User: The target is a bacterial NADH-quinone oxidoreductase (possibly one domain of it), and the binder is an 86-residue minibinder.
Target sequence: MTFEEIKKILEENLKGKIKELINPFPRRMTLWVDRADAVEACRVLKEKAGFYHLSTITGRDTGDKLEALYHFAQNGMALMLRLQTDRNNPVLPTTIAVYPGAIFYEREVHDLVGINFEGHPDMRPLVLPDDWPQGIYPLRKDWHYNREKGVIE
Starting binder sequence: QVLFVPVLVLGAGYLLIRRRVRFGGEEADFSIAVRPGHASSDEKLRLEFADEFDVDPDDLDVTLEVDDDPDDDPLMRDARIDVRRR

Computed backbone of the complex, before any changes:
Amino acid sequence: MTFEEIKKILEENLKGKIKELINPFPRRMTLWVDRADAVEACRVLKEKAGFYHLSTITGRDTGDKLEALYHFAQNGMALMLRLQTDRNNPVLPTTIAVYPGAIFYEREVHDLVGINFEGHPDMRPLVLPDDWPQGIYPLRKDWHYNREKGVIE
Amino acid sequence: QVLFVPVLVLGAGYLLIRRRVRFGGEEADFSIAVRPGHASSDEKLRLEFADEFDVDPDDLDVTLEVDDDPDDDPLMRDARIDVRRR
């Protein structure tokens, strides 16, 4: 499918909910929706636009916001769904009802950036060692490793 | 471009890379957690690097190699990240 074909589907099914929809590179597109529309966007991607398989989720601290980036690659197009949340109350809805494969990716992102995935049935630690300090998230920008003292602070 | 970076050991085989990186005349603070030695880790690194520097991931070849030799800090390893444009 071309960018224009996918764009038409997304605009028809997510009208008024798209914050950004771009084709920055020939086989790459980015969809940005508000976090409240995340599950609906996932349903449209899977059921209408042919993105049947979630490849991975990555997490990012922009300095201002925390992001979860959902990566898909089907029909000759790679699509990145961008979702943002606040640093002080970082909540996104779980997408496991649409993409069951998100269950471990969401745990990974939770451990690494501190985003809470509301509705996730099994949010246990996955990546962090047992003695990792609570409230410090590896991919956030507001901590450092003190190598001289051997502590994370 | 080849980057030599210290990395922090997490759990479950994950390594944490945190570094200010210069690429293509741009500079950004770059952070990623990956499990070394597999193509899926190289793919995550490629995707996150491309997003940070606003370049096409299809134009990048990215590899990660980690020196398993511990230094005097058991929480640290040395890594080599090779990033090339095609």
Everything said here about structure or binding comes from computation, not from measurement. In trial 1, the loop mutations D56R+P57K go into the starting design. How does that variant stack up against it on binding?

Advisor: Far behind it, by the predictions. In the starting design, D56 packs against the target's F25 and P57 against its R28. In the variant, neither R56 nor K57 can be placed with confidence. A likely reason is charge: both new side chains are positive, and this loop faces the target's R27 and R28. The starting design remains the best design so far.

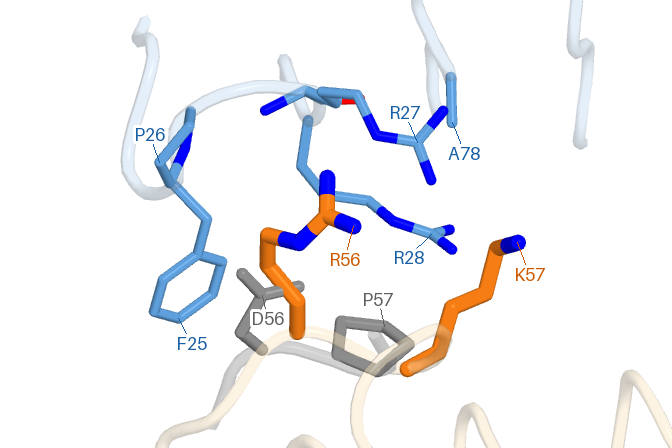
D56R+P57K laid onto the earlier design's pose near the target's F25, R27 and R28, with old side chains gray, new ones orange and target residues blue. Dashes in these pictures mark polar contacts in a single prediction; some don't hold up in repeat predictions, and the text doesn't count them.

User: Trial 2 is G11F+M76Q, one mutation in strand 1 and one in strand 5. May I ask whether this variant binds the target more or less avidly than the best design so far?

Advisor: Less avidly, the modelling suggests. F11 keeps the backbone-to-backbone H-bond that G11 makes with the target's V127, and adds packing on V127, L128 and P129. M76 packs on the target's Y145 and R147, whereas Q76 only H-bonds to R147. Nearby, the binder's L10 loses its packing on P138, and D73 its H-bond to Y145. Perhaps the bulk at 11 disturbs its neighbors, but the two mutations can't be separated. Neither is kept.

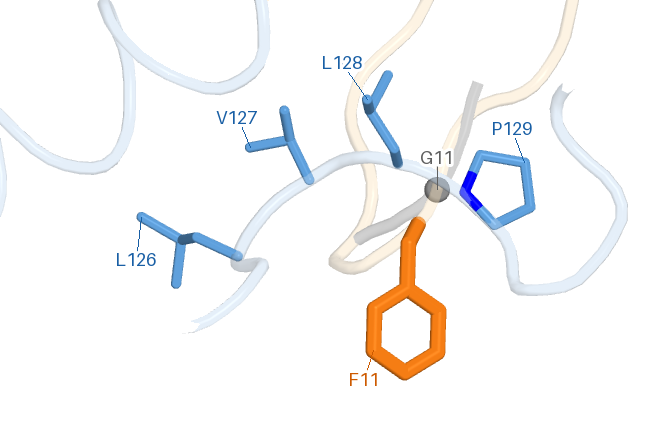
G11F beside the target's V127, L128 and P129.

User: Trial 3 moves to two loop positions, D54E+D73S. How would binding shift if the best design so far took these on?

Advisor: It would probably weaken. E54 does what D54 did, touching the target's F25 only lightly. The visible change is at 73: D73 forms a salt bridge with the target's R147 and both H-bonds to and packs on Y145, while S73 has no steady contact. The binder's L75 also comes away from Y145. Serine has no charge to offer R147, which probably contributes. The best design so far is unchanged.

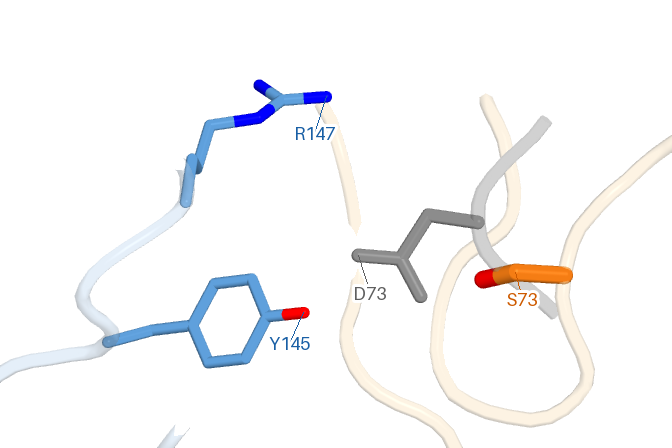
D73S beside the target's Y145 and R147.

User: In trial 4, L16F+K44A changes strand 2 and helix 1. Would the binder bind better or worse?

Advisor: Much worse, according to the predictions. L16 packs on the target's P138 and W143; K44 packs on T56 and forms a salt bridge with E108. In the variant, neither F16 nor A44 settles into a reliable position. Alanine cannot pair with E108, and phenylalanine is bulkier than leucine, so either mutation could be at fault. Both are left out.

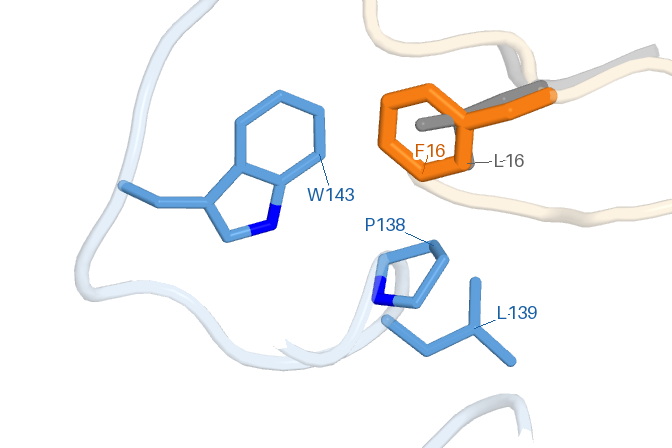
L16F beside the target's P138, L139 and W143.

User: Trial 5 is A12Y+K44R, a loop residue plus that same helix position. I'm tempted to drop it from the panel. Would that mean missing a better binder?

Advisor: No, drop it; predicted binding declines. Y12 actually gains contact, packing on the target's L126 and V127, where A12 only brushes them. R44 keeps the salt bridge with E108 but gives up the packing on T56. That small loss hardly accounts for the result, so the contacts leave it largely unexplained. The starting design still leads.

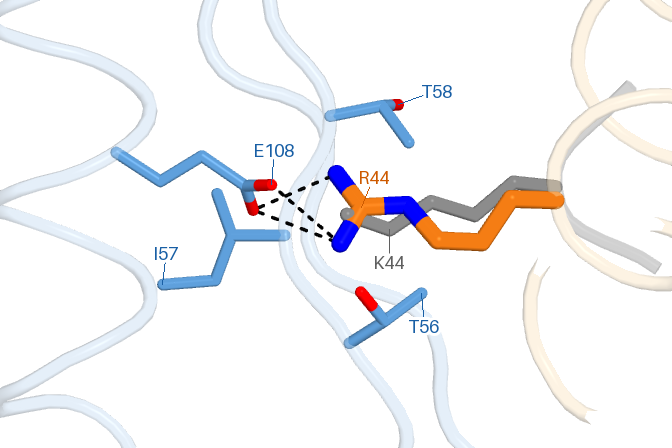
K44R beside the target's T56, T58 and E108.

User: Trial 6 lengthens two acids, D29E+D72E, in strand 3 and a loop. Rank it against the best design so far: which binds the target more strongly?

Advisor: The best design so far is predicted to bind more strongly. D29 and E29 both make only marginal contact with the target's K141. D72 grazes R147, and E72 loses even that. The charges are the same before and after, and so little contact changes that the modelled interface gives no convincing reason. The mutations are not adopted.

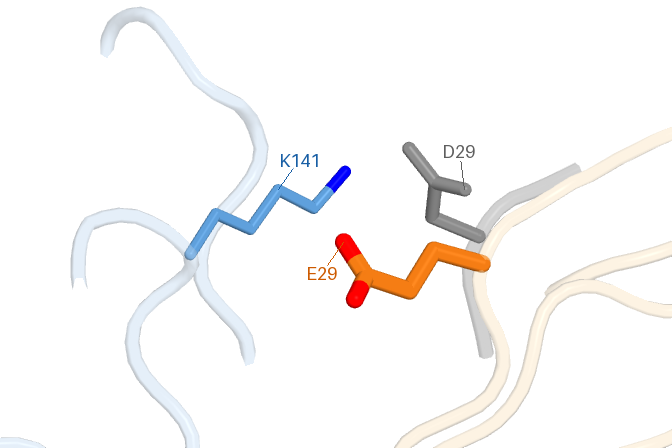
D29E beside the target's K141.

User: In trial 7, R18V+L47M alters strand 2 and helix 1. How does the variant compare with the best design so far?

Advisor: Behind it, on the computed ranking. The side chain of R18 H-bonds to the target's backbone at P138, R140 and W143, and also packs on W143. V18 merely skims P138 and W143, since valine has nothing to H-bond with. L47 packs on H71, but M47 only grazes R28. The binder's Y14 also loses its H-bond to E108, and D51 its salt bridge with R82. The loss at 18 is a plausible main cause, though not an isolated one. The starting design stays in front.

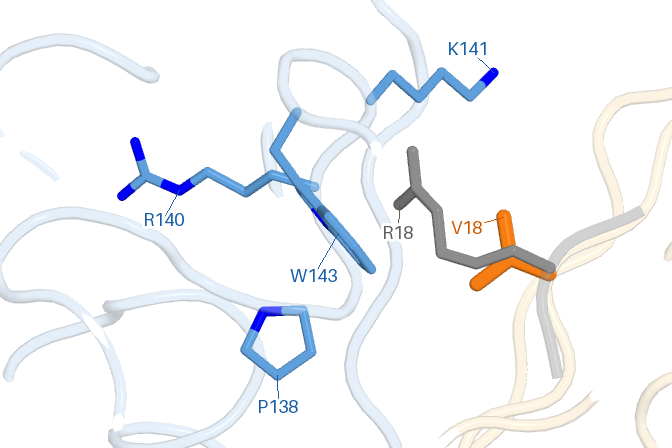
R18V beside the target's P138, R140 and W143.

User: Trial 8 puts L8Y+G11L into strand 1. Does this variant bind the target more or less avidly than the best design so far?

Advisor: Less avidly, as predicted. Y8 still packs on the target's W143 and Y145 but no longer on W132. L11 retains the backbone H-bond with V127 and adds packing on V127, L128 and P129. The binder's R18 gains contact with K141, while L10 loses P138. The tally of contacts is mixed and doesn't settle the matter. As with G11F, though, a larger residue at 11 comes with lost L10 packing. Neither mutation is carried forward.

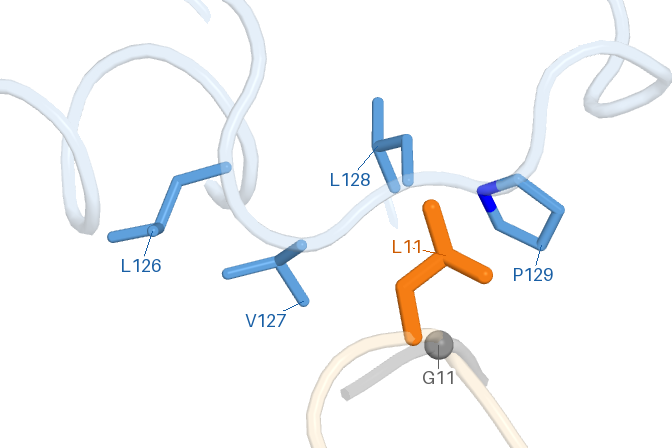
G11L beside the target's V127, L128 and P129.

User: Trial 9 changes two loop residues, A12N+L75R. How would binding to the target shift?

Advisor: It would probably strengthen. A12 only brushes the target's L126 and V127, whereas the side chain of N12 H-bonds to the backbone of L126. R75 keeps L75's packing on Y145 and adds a salt bridge with D131. There are costs: the binder's D51 and E52 lose salt bridges with R82 and R60. Pairing opposite charges at R75 and D131 is a reasonable explanation, but the two mutations arrive together. Both are carried forward, and this variant becomes the best design so far.

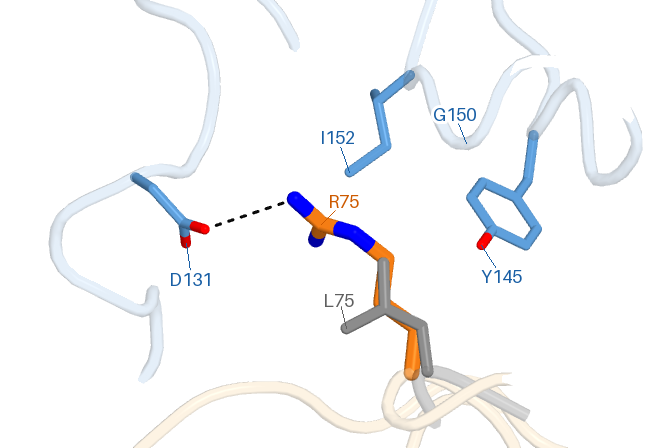
L75R beside the target's D131 and Y145.

User: Trial 10 builds on that design with Y14H+A33S, in strands 2 and 3. Better or worse?

Advisor: Worse, apparently, on the predictions. Y14 H-bonds to the target's E108 and packs on both E108 and V127; H14 keeps only the V127 packing. S33 still packs on L112, as A33 did. The lost contact with E108 is therefore the likelier cause, though the pair was tried together. The design with N12 and R75 still leads.

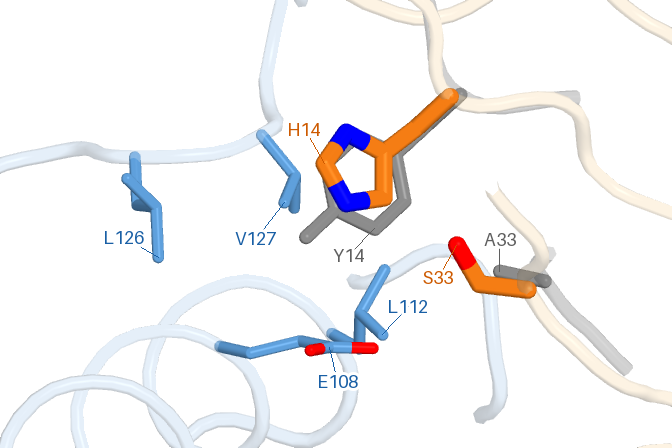
Y14H+A33S beside the target's E108, L112 and V127.

User: Trial 11 is N12R+M76L. I'm inclined to leave it out. Would I be missing a better binder?

Advisor: No, it is predicted to bind about the same. R12 loses the H-bond to the backbone of the target's L126 and only brushes L126 and V127. L76 packs on Y145 and R147 just as M76 does, which suits one greasy side chain replacing another. The H-bond from N12 may therefore matter little, unless L76 makes up for its loss. With no gain, N12 and M76 stay.

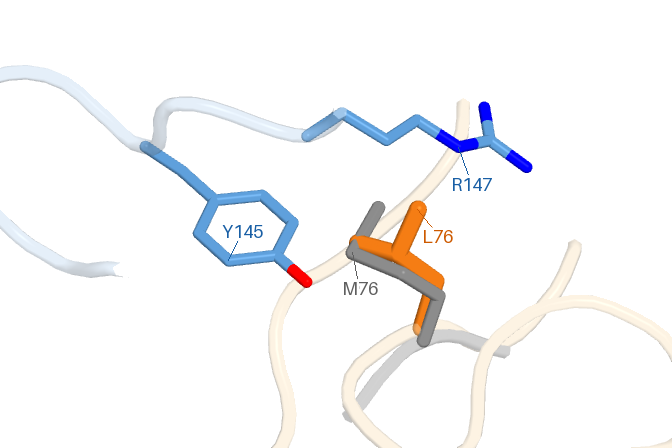
M76L beside the target's Y145 and R147.

User: Trial 12 combines L10F in strand 1 with K44R in helix 1. Rank L10F+K44R against the best design so far: which binds more strongly?

Advisor: The best design so far, by a wide predicted margin. L10 packs on the target's V127, W132 and P138. F10 gives up V127 and P138 for L112, L128 and P129. Meanwhile the binder's G11 loses its backbone H-bond with V127, and N12 its bond to L126. R44 keeps the salt bridge with E108 and gains an H-bond to T56. The larger ring at 10 probably unsettles the strand's fit, though K44R came with it. Neither is kept.

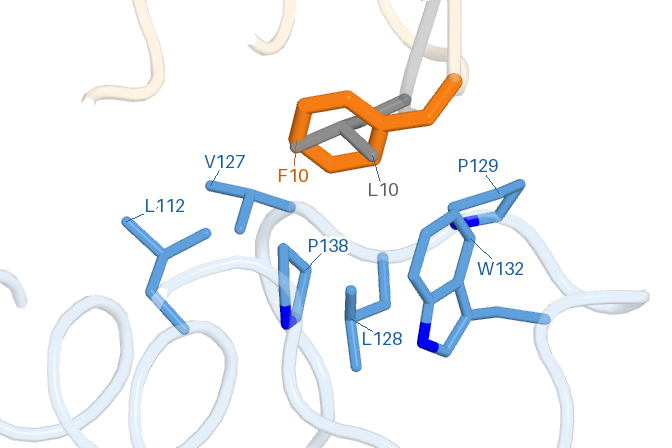
L10F beside the target's V127, L128, P129, W132 and P138.

User: Trial 13 tries Y14R+I32M, in strands 2 and 3. How does it measure up to the best design so far?

Advisor: It falls behind in the predictions. R14 exchanges Y14's H-bond and packing with the target's E108 for a salt bridge, and still packs on V127. M32 touches L139 as lightly as I32 did. Elsewhere, the binder's L10 loses V127 and P57 loses F25. An opposite charge facing E108 evidently isn't enough here; the lost packing may outweigh it. Y14 and I32 remain.

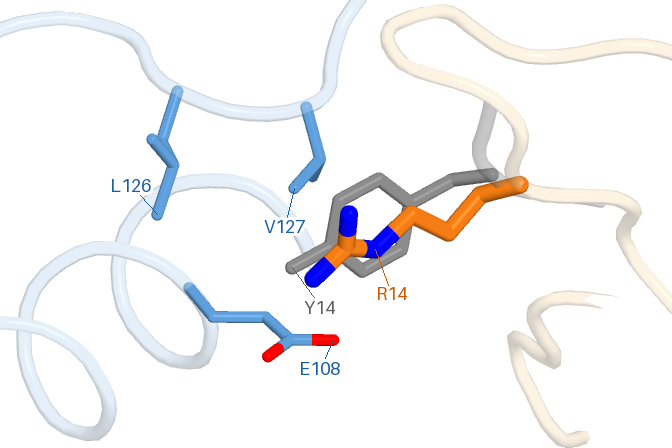
Y14R beside the target's E108 and V127.

User: In trial 14, L10M+D58V changes strand 1 and a loop. Would this variant hold the target more or less avidly?

Advisor: Much less avidly, the models suggest. M10 still packs on the target's W132 and P138 but not on V127. D58 forms salt bridges with R27 and R28, while V58 has no charge and no steady contact. G11 also loses its backbone H-bond with V127, and Y14 its H-bond to E108. The missing negative charge beside two arginines is one likely cause, but the change at 10 can't be ruled out. The best design so far holds.

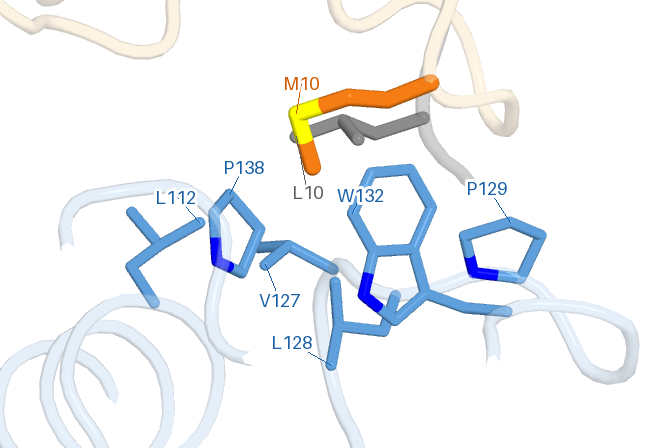
L10M beside the target's V127, W132 and P138.

User: Trial 15 is L8S+T63S, in strands 1 and 4. What would happen to binding if the binder took these on?

Advisor: It would likely weaken. L8 packs on the target's W132, W143 and Y145, and S8 has no steady contact with any of them. Position 63 doesn't touch the target before or after. Serine is probably too small and polar to replace leucine among these aromatic rings. The binder's D73 also loses its H-bond to Y145. L8 and T63 stay.

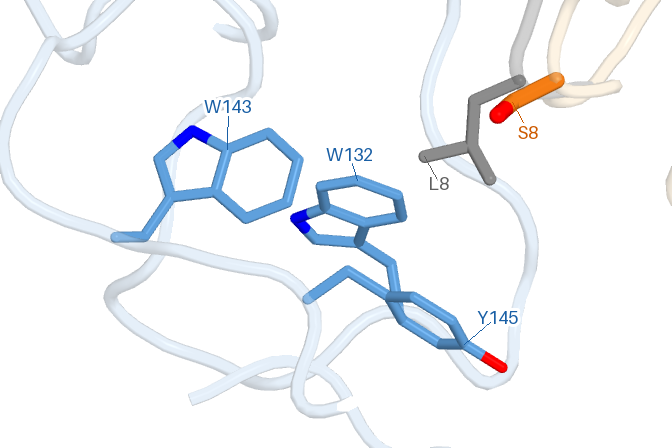
L8S beside the target's W132, W143 and Y145.

User: Trial 16 replaces two helix 1 acids, E48M+D51L. Would the binder do better or worse?

Advisor: Better, on the predictions. E48 H-bonds to and packs on the target's T58; M48 packs on T58, R60 and L69. D51 has a salt bridge with R60, which L51 replaces with packing on R60 and M80. The binder's E52 now forms a salt bridge with R60, so that charge is still answered. Greasy side chains probably suit L69 and M80 better than acids do, though the two shares can't be told apart. Both mutations are carried forward, giving a new best design so far.

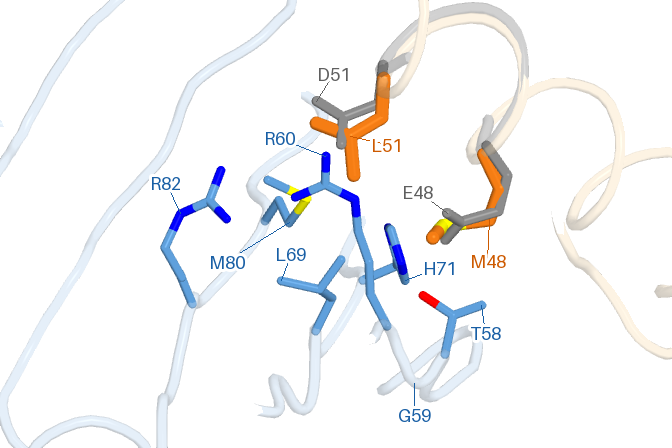
E48M+D51L beside the target's T58, R60, L69 and M80.

User: Trial 17 adds L10E+D73P to that design. If I drop it from the panel, do I lose a better binder?

Advisor: No, drop it; predicted binding falls sharply. L10 packs on the target's V127, P129, W132 and P138, and E10 barely reaches P129. P73 has none of D73's contacts with Y145 and R147. The backbone H-bond from G11 and the side-chain H-bond from N12 go too. A charged residue is a poor match for such a greasy patch, and losing D73 may add to the harm. M48 and L51 stay, with L10 and D73 intact.

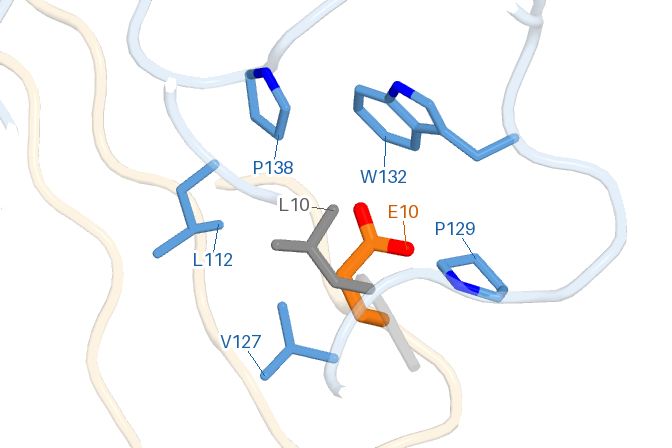
L10E beside the target's V127, P129, W132 and P138.

User: Trial 18 is P6L+R18K, in strands 1 and 2. Which is the stronger binder, this variant or the best design so far?

Advisor: Neither; they look equivalent in the predictions. L6 only grazes the target's R147, which P6 doesn't reach. K18 still packs on W143, and its side chain H-bonds to the backbone of P138 and R140, where R18 bonds to that of R140, K141 and W143. Lysine probably serves because it too is long and can H-bond, as valine cannot. With no predicted gain, P6 and R18 stay.

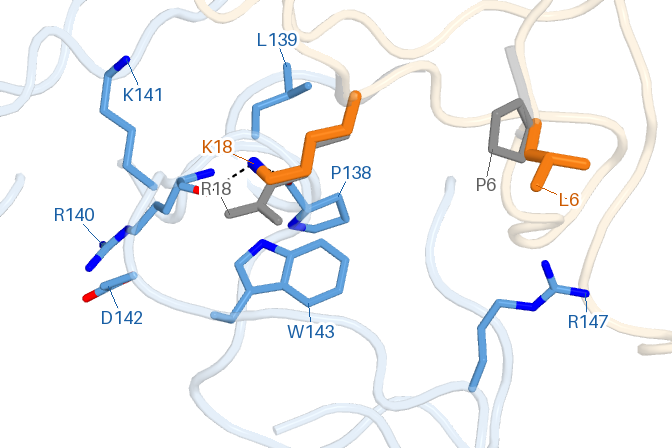
R18K+P6L beside the target's P138, R140, K141, W143 and R147.

User: Trial 19 is K44R+M76L, in helix 1 and strand 5. How does it compare with the best design so far?

Advisor: Roughly level, as computed. R44 keeps the salt bridge with the target's E108 and gains an H-bond to T56, but loses K44's packing on T56 and T58. L76 packs on Y145 and R147 as before. Both mutations preserve the basic character of the side chain, positive at 44 and greasy at 76, which fits the small effect. Neither is adopted.

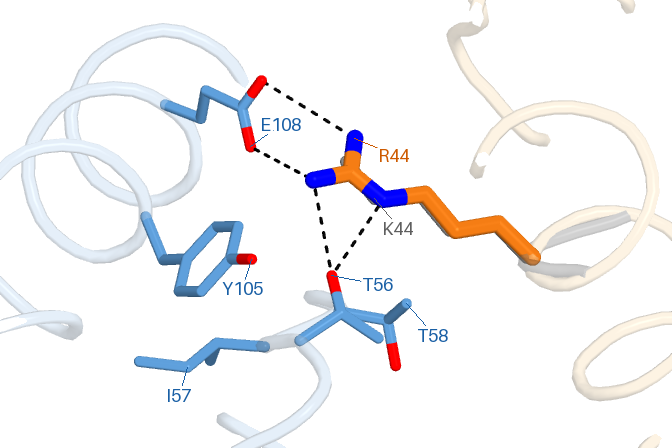
K44R beside the target's T56, T58 and E108.

User: Which design comes out on top overall, and what does this target want from a binder?

Advisor: The overall best is the starting design plus A12N+L75R and E48M+D51L, predicted to bind far better than the start.
Final binder sequence: QVLFVPVLVLGNGYLLIRRRVRFGGEEADFSIAVRPGHASSDEKLRLMFALEFDVDPDDLDVTLEVDDDPDDDPRMRDARIDVRRR

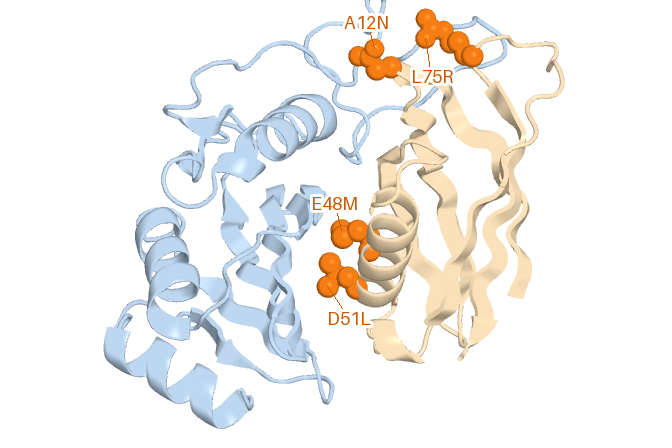
The whole final complex, with the target pale blue, the binder pale orange and the side chains that differ from the start shown as orange spheres.

User: And the lessons, position by position?

Advisor: Most mutations came in pairs, so these are leanings, not proofs. The predictions favor leucine at 8 and 10, against the target's V127, P129, W132, P138, W143 and Y145. Phenylalanine, methionine and glutamate at 10 all sat in variants that fell far behind. Glycine suits 11, where both larger residues tried came with weaker predicted binding. Leucine at 16 also looks worth keeping.

Position 14 favors tyrosine, which both packs on and H-bonds to E108; histidine and arginine did not match it. Position 18 wants a long side chain that can H-bond to the target's backbone: arginine or lysine, not valine. At 44, a positive charge should face E108, and lysine is the safer choice, since arginine drew level once but also appeared in losing pairs.

On helix 1, greasy residues at 48 and 51 are favored near L69 and M80, with E52 left to pair with R60. In the loops, keep D58 near R27 and R28, and avoid adding positive charge at 56 and 57. Keep D73 for Y145 and R147, and R75 for D131. Methionine or leucine appears to serve at 76. Asparagine at 12 belongs to a favored pair, but its H-bond may not be essential.